Interviewer: The target is a UPF0033 domain-containing protein from Alphaproteobacteria, possibly a single domain of it: MQKKIMNIINLSGEVCPMTFVKTRLAIEKINYGERIKVIFDSSEAEVNVPRSLKELNHKIIEINKLDQNNFYIIIEK

The starting design is a 90-residue minibinder: MSIFEKIEKKMRFLRQLYNYVEKELEDEDDEDDEETREEIDVSIDYMEEMLRMMRRMLRREGPSKEAKRFDKKINKFDKLLDKIKKKVKN

Folding the sequences together gives this model.
């Protein structure tokens, strides 16, 4: 049973705390077991968002660079 | 990093989030879009959840001078959070 990414959310241009706030809101809108992909371009989000997701017991499926300035996180609720 | 250092860093982030919520609530734009309202709601829920988490961390650590100091900080922030929660619910 392969899980589908429900939404791709681009938060490039957002800064703390909005990167976290918008990520949290996106997670609230999906069901448990569903996945979203969120794109960031800030170094603070690269640290703060994964840490905060772990504190909330959400699963981080993947974190990878998209290019020099951008990365994404695939999150499962 | 020690539990107290973890709590200190989290408190700094929560203060940023509190400032965001406080600013949005003072904005006189009555046509606040639904997304902004939802962002405020999730921010408050997160702050409450993190207060509970930090209290659990302190209970697991046990009594100490540092634990009492951070317990006071958490209680002070909880009171601030209560004030803005009343603004949102009304």
């Amino acid at each position: 049973m392969q899980k589908k990414i429900m939404n791709i959310i681009n938060l490039s241009g957002e800064v703390c705390p909005m990167t976290f706030v918008k990520t949290r809101l996106a997670i609230e809108k999906i069901n448990y077991g569903e996945r979203i992909k969120v794109i960031f371009d800030s170094s603070e989000a690269e640290v703060n968002v994964p840490r905060s997701l772990k504190e909330l017991n959400h699963k981080i499926i993947e974190i990878n660079k998209l290019d020099q300035n951008n990365f994404y996180i695939i999150i499962e609720k | 990093m020690s539990i107290f250092e973890k709590i200190e860093k989290k408190m700094r982030f929560l203060r940023q989030l509190y400032n965001y919520v406080e600013k949005e609530l003072e904005d006189e734009d009555d046509e606040d879009d639904e997304e902004t309202r939802e962002e405020i709601d999730v921010s408050i829920d997160y702050m409450e959840e993190m207060l509970r988490m930090m209290r659990r961390m302190l209970r697991r650590e046990g009594p100490s001078k540092e634990a009492k100091r951070f317990d006071k900080k958490i209680n002070k922030f909880d009171k601030l959070l209560d004030k803005i929660k009343k603004k949102v619910k009304n």

Where do they meet?

Designer: Binder helices 1 and 3 cover the target's loop residues C16 and P17 and a helical surface including M18, F20, V21 and L25. Around this greasy patch lie the target's charged K22, R24, K29 and E55. All structures and binding effects here come from computation rather than measurement. Each variant mutates the incumbent, the best binder so far, and is compared with it.

Interviewer: Take Y18Q+Y20W+E39L+F70L. Binder Y20 rests on target M18, E39 touches target V21 and forms a salt bridge with K22, and Y18 and F70 make no lasting contact. Would predicted binding get stronger?

Designer: No, it would stay about the same. W20 still meets target M18, and L39 lies against V21, K22 and L25. However, binder E35 loses its salt bridge and Y46 its hydrogen bond, so gains and losses may cancel. The starting design stays.

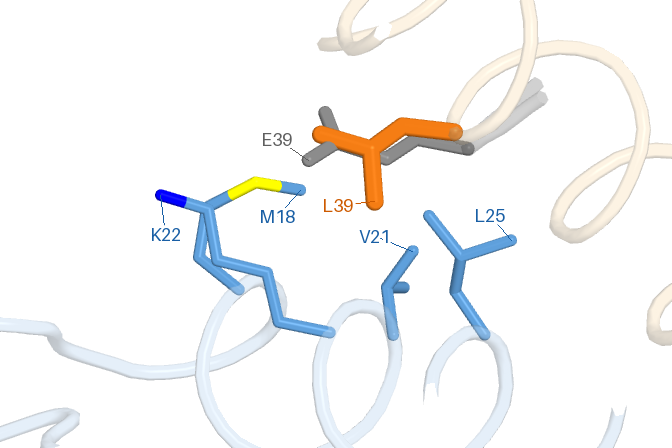
E39L beside target M18, V21, K22 and L25, with the old side chain gray, the new one orange and target residues blue. Here and below, any dashes link polar atoms that lie close in one sampled model; some don't hold up in repeat predictions, and the text doesn't count them.

Interviewer: Categorise Q16W+E35V+E39P+V42F: affinity-enhancing, reducing or neutral? Binder Q16 grazes the target loop, E35 and E39 pair with target K22, and V42 sits against R24, L25 and E28.

Designer: Strongly affinity-reducing in the prediction, with no reliable pose. Proline may disrupt helix 3, and phenylalanine may crowd position 42, but neither can be singled out.

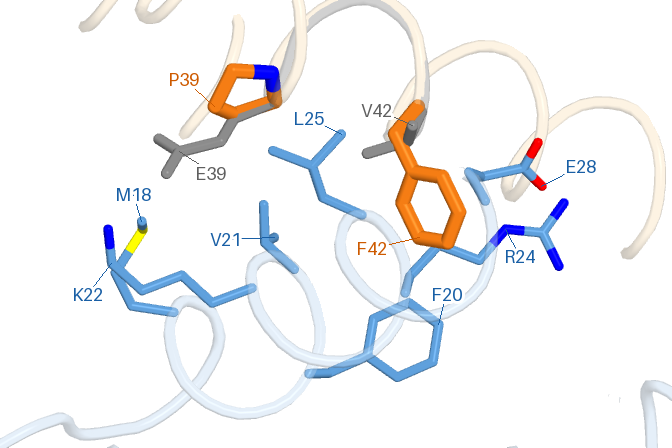
V42F and E39P overlaid on the incumbent's pose, near target V21, K22, R24 and L25.

Interviewer: Does E35Q alone, at that partner of target K22, enhance modelled binding?

Designer: No, it is essentially unaltered. Q35 only brushes target L25 and K29, which suggests the lost salt bridge contributes little.

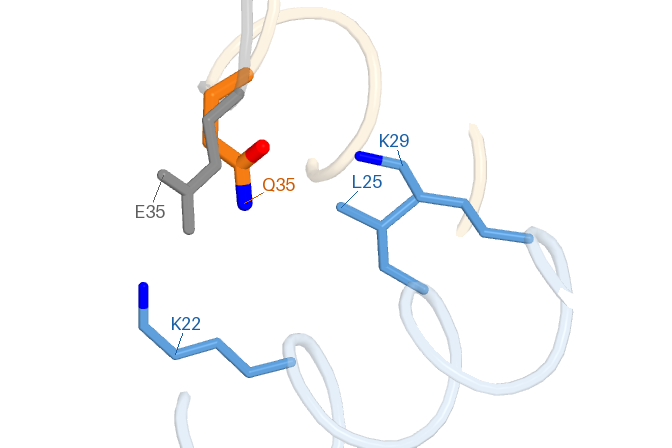
E35Q with target K22, L25 and K29.

Interviewer: L17, in binder helix 1, touches target P17. If the binder carried L17I, would predicted binding strengthen?

Designer: Yes, and this becomes the incumbent. I17 touches the same proline, so the contacts don't explain the gain. Isoleucine branches nearer the backbone and may simply fit better.

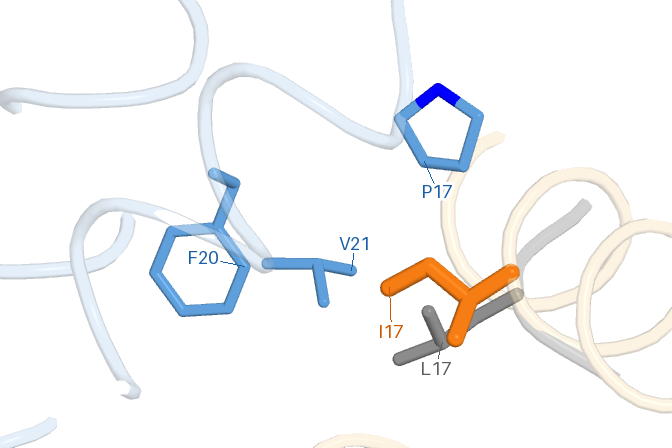
L17I with target P17, F20 and V21.

Interviewer: How would you categorise E39L on its own? The glutamate touches target V21 and pairs with K22.

Designer: Affinity-enhancing, by prediction, and it is carried forward. L39 nestles among target M18, V21, K22 and L25, and binder I17 now reaches V21, although E35 loses its salt bridge. Covering this largely nonpolar patch seems worth more than pairing charges. Earlier, its companion mutations or the absence of I17 may have hidden the benefit.

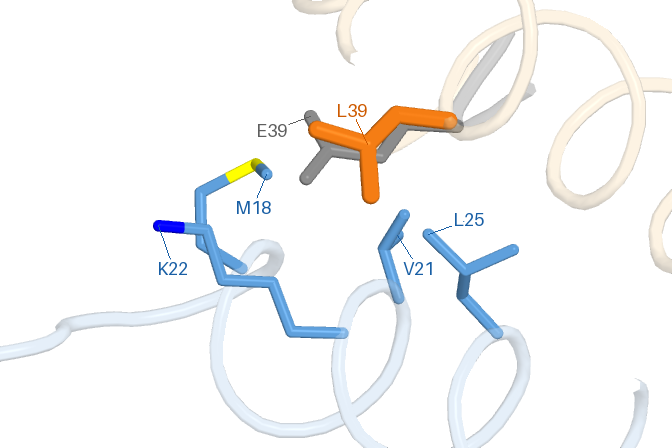
E39L among target M18, V21, K22 and L25.

Interviewer: Binder K9, in helix 1, has no regular partner on the target. Does K9F enhance computed binding?

Designer: No, it hardly moves. F9 reaches target V47 and R51, but this peripheral contact apparently adds little, and the mutation is set aside.

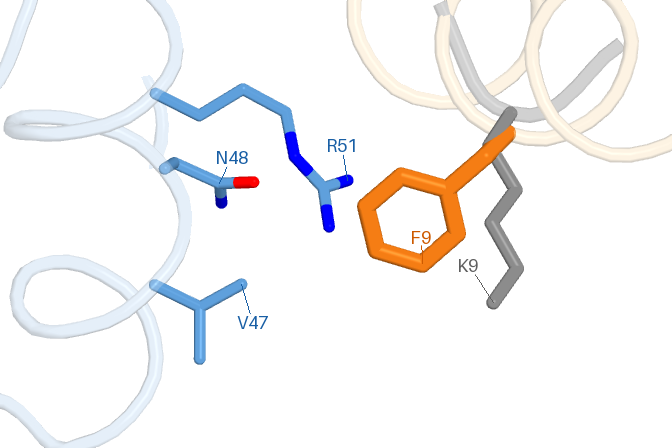
K9F with target V47, N48 and R51.

Interviewer: Binder K10 hydrogen-bonds to target S52 and pairs with E55, which M53 also touches. E38 meets target L25 and K29, and V42 meets R24 and L25. Would K10Y+E38N+V42E+M53Q strengthen predicted binding?

Designer: No, it would weaken sharply, leaving no trustworthy pose. Removing salt bridges while putting a charge against target L25 is a plausible cause, though the effects can't be separated.

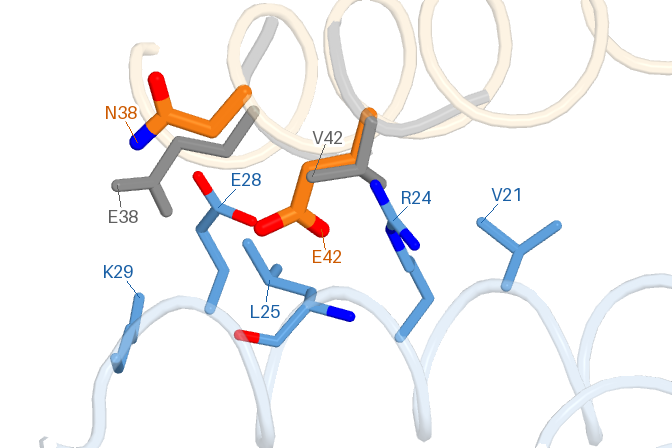
V42E and E38N overlaid on the incumbent's pose, near target R24, L25, E28 and K29.

Interviewer: Categorise K10G+F13L+D45Y+M53Q. Binder K10 and M53 have those same partners, F13 lies against target C16, F20 and N48, and D45 skims R24.

Designer: Heavily affinity-reducing, as modelled, and the binder's placement is uncertain. Glycine gives up the lysine's bonds and tends to loosen a helix, while leucine covers less surface than phenylalanine. Either could contribute.

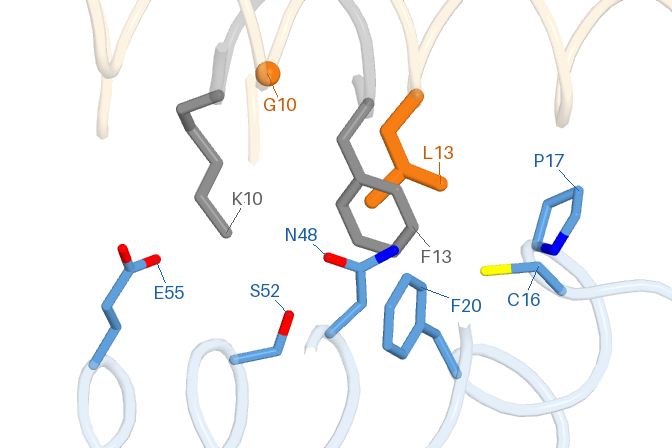
F13L and K10G with target C16, P17, F20, N48, S52 and E55.

Interviewer: Binder I44 is in helix 3 and stays off the target. Does I44T enhance expected binding?

Designer: No, it is about the same. The more polar threonine stays off the target too.

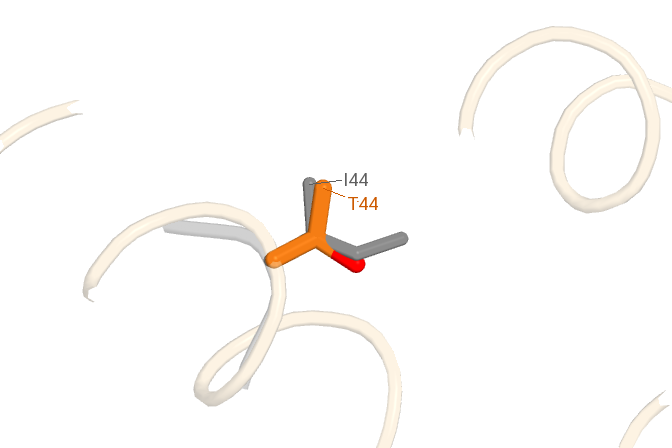
I44T, with no target residue close enough to draw.

Interviewer: Binder Q16 now rests on target C16 and P17. With Q16M, would modelled binding get stronger?

Designer: No, it would stay level. Methionine keeps those partners, and binder F13 gains target P17, but L39, Y46 and M50 lose contact with target M18, S52 and E55 respectively. Contacts seem to shift without a net benefit.

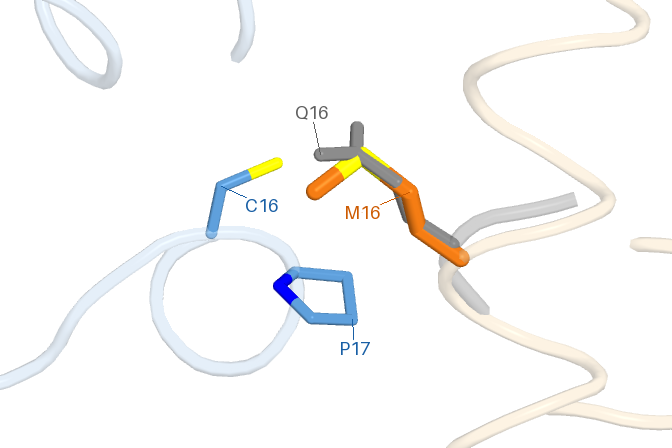
Q16M with target C16 and P17.

Interviewer: Which category fits K6R? That helix 1 lysine has no persistent target contact.

Designer: Affinity-neutral in the prediction. Arginine keeps the charge and finds no partner either. Binder Y46 loses some contact with target S52, at no evident cost.

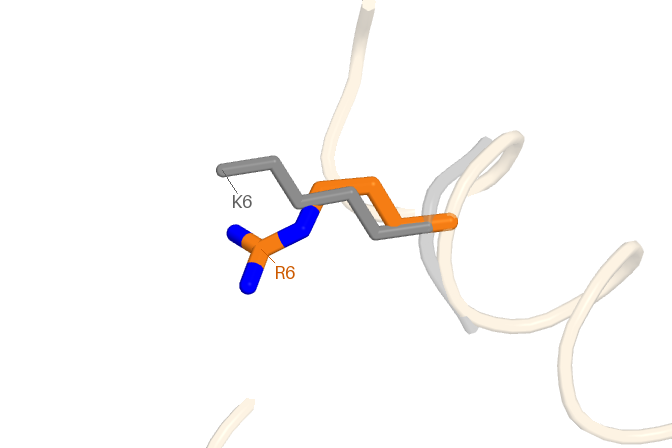
K6R, with no target residue in drawing range.

Interviewer: Does F13Y+E38N+E49D+M53R enhance predicted binding? Binder F13 touches target C16, F20 and N48, E38 and E49 form salt bridges with target K29 and R24 respectively, and M53 touches E55.

Designer: No, it greatly reduces it. Y13 touches target C16 and P17 but leaves F20 and N48. N38 keeps only L25, and the shorter D49 no longer reaches R24. R53 hydrogen-bonds to the backbone of target E55, while binder K10, L39 and Y46 also lose contacts. The lost aromatic packing and salt bridges probably outweigh the new bond.

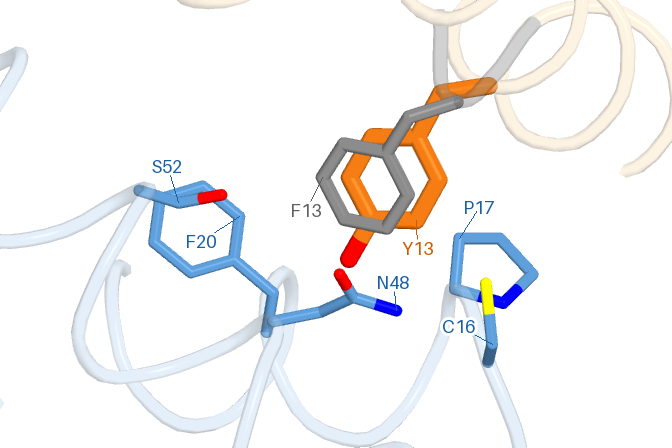
F13Y with target C16, P17, F20, N48 and S52.

Interviewer: Consider K10A+F13V+Q16E+Y46H. Binder K10 holds target S52 and E55, F13 touches C16, F20 and N48, and Q16 the loop. Y46 contacts target F20, S52 and L56, hydrogen-bonding to S52. Would computed binding strengthen?

Designer: No, it would fall steeply, with no dependable pose. Shrinking binder positions 10 and 13 probably strips away much of helix 1's hold, but no individual mutation can be blamed.

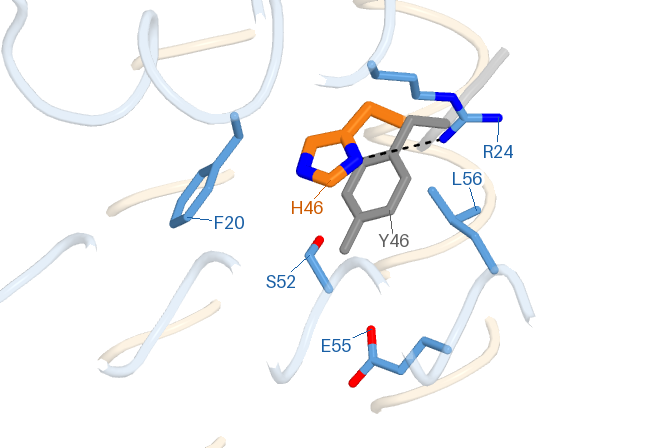
Y46H with target F20, R24, S52, E55 and L56.

Interviewer: Categorise K9F+K23R+Y46S+M53V. Binder K9 and K23 lack regular partners, Y46 spans target F20, S52 and L56, and M53 touches E55.

Designer: Predicted to be affinity-enhancing, and all four mutations enter the incumbent. S46 touches target F20 and hydrogen-bonds to R24, V53 just grazes E55 and L56, and F9 and R23 stay clear. Binder I17 and M50 now reach target F20, while M50 leaves E55 and K10 loses its bond to S52. Smaller side chains may let the helices close around F20. K9F alone was neutral, and the others are not isolated, so the credit belongs to the set.

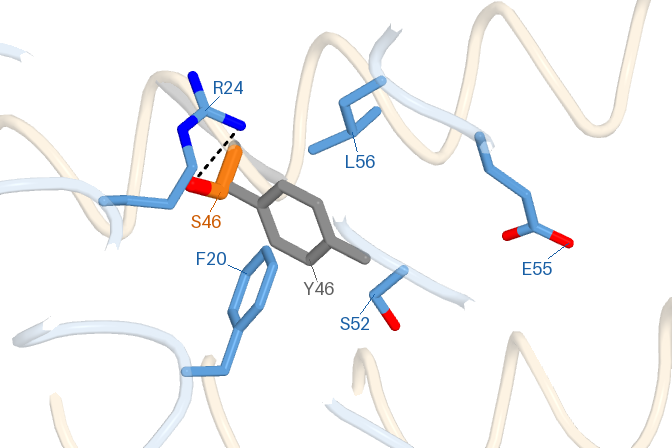
Y46S with target F20, R24, S52, E55 and L56.

Interviewer: Binder S43, in helix 3, lightly touches target V21. Does S43A enhance modelled binding?

Designer: No, it is much the same. Alanine sits more fully against V21, a sensible nonpolar match but perhaps too small to matter.

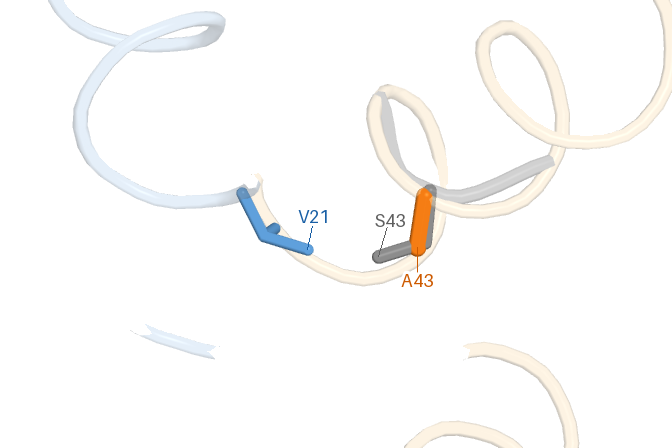
S43A with target V21.

Interviewer: Binder K10 lies against target E55 and forms a salt bridge with it. Would K10T make predicted binding stronger?

Designer: No, it would hold about steady. Threonine still touches E55 and hydrogen-bonds to it. Binder M1, F13 and E49 pick up target R51, S52 and L56 respectively, while S46 slips off F20. A positive charge appears dispensable here.

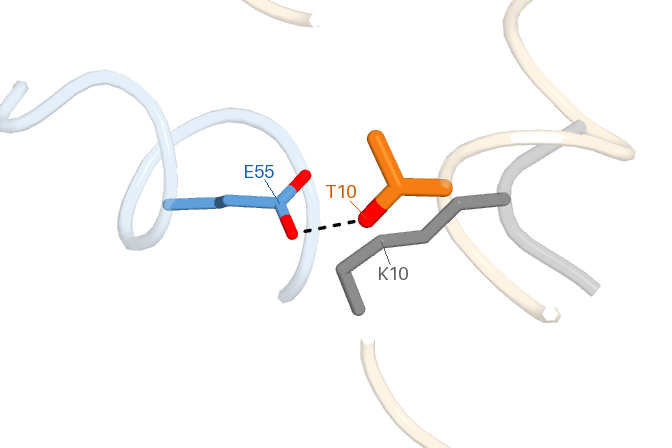
K10T with target E55.

Interviewer: Where does Y18E fall? That helix 1 tyrosine doesn't engage the target.

Designer: Affinity-neutral, as computed. Glutamate doesn't engage it either, which probably explains why so different a side chain is tolerated.

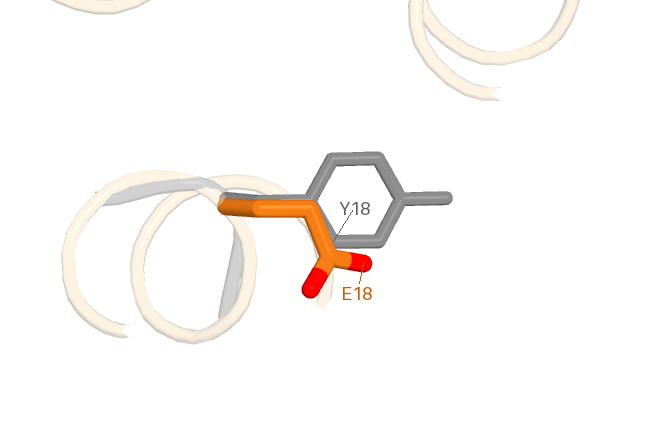
Y18E, with no target residue near enough to show.

Interviewer: Does K10H+F13W+Y20F+S46L enhance predicted binding? Binder K10 pairs with target E55, F13 touches C16, F20 and N48, Y20 rests on M18, and S46 touches F20 and bonds to R24.

Designer: No, it reduces it. H10 touches target E55 without a salt bridge, and binder F20 keeps target M18. W13 adds target P17 and a hydrogen bond to S52, while L46 contacts target F20, V21 and R24 but loses the hydrogen bond. Binder M1, K6 and F9 gain contacts, yet Q16, I17 and L39 lose target C16, F20 and V21 respectively. The bulkier residues may be prying the central packing apart.

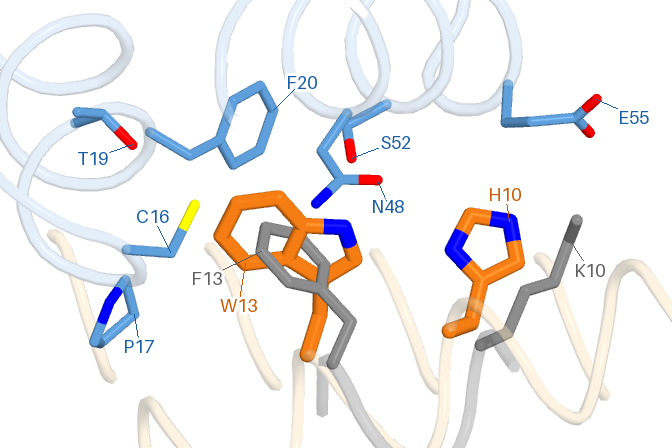
F13W and K10H with target C16, P17, F20, N48, S52 and E55.

Interviewer: Binder R60, in helix 3, has no stable target contact. Would R60M strengthen expected binding?

Designer: No, it would stay about the same. Methionine likewise finds no partner, so the incumbent stands.

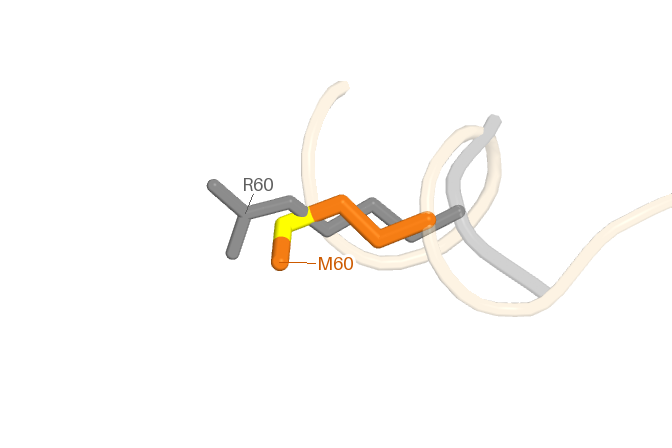
R60M, with no target residue close enough to appear.

Interviewer: Which design comes out best overall?

Designer: The one carrying K9F+L17I+K23R+E39L+Y46S+M53V. It has a confidently modelled interface and is predicted to bind far better than the start: MSIFEKIEFKMRFLRQIYNYVERELEDEDDEDDEETRELIDVSIDSMEEMLRVMRRMLRREGPSKEAKRFDKKINKFDKLLDKIKKKVKN

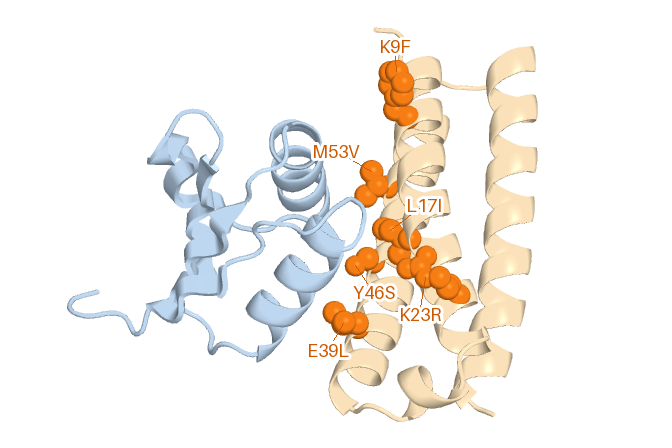
The whole final complex, with the target pale blue, the binder pale orange and side chains that differ from the start as orange spheres.

Interviewer: So what does this target want from a binder?

Designer: The predictions favor close nonpolar packing around target P17, M18, F20, V21 and L25. On the binder, isoleucine at 17 and leucine at 39 have the clearest support, each helping as a single mutation. F13 and M50 also cover target F20, Q16 meets the loop, Y20 covers M18, and V42 lies against R24 and L25. A small polar residue at 46 fits well, at least alongside valine at 53.

At the rim, the favored design keeps acidic binder residues at 38 and 49, facing target K29 and R24, and lysine at 10 facing E55, where threonine serves about equally. Salt bridges to target K22 look expendable, and single mutations away from the central patch gain little.

Avoid combinations that replace binder F13 or V42, remove the acids at 38 and 49, or put proline in helix 3. All fared worse in the predictions, though always in groups, so each individual warning remains an inference.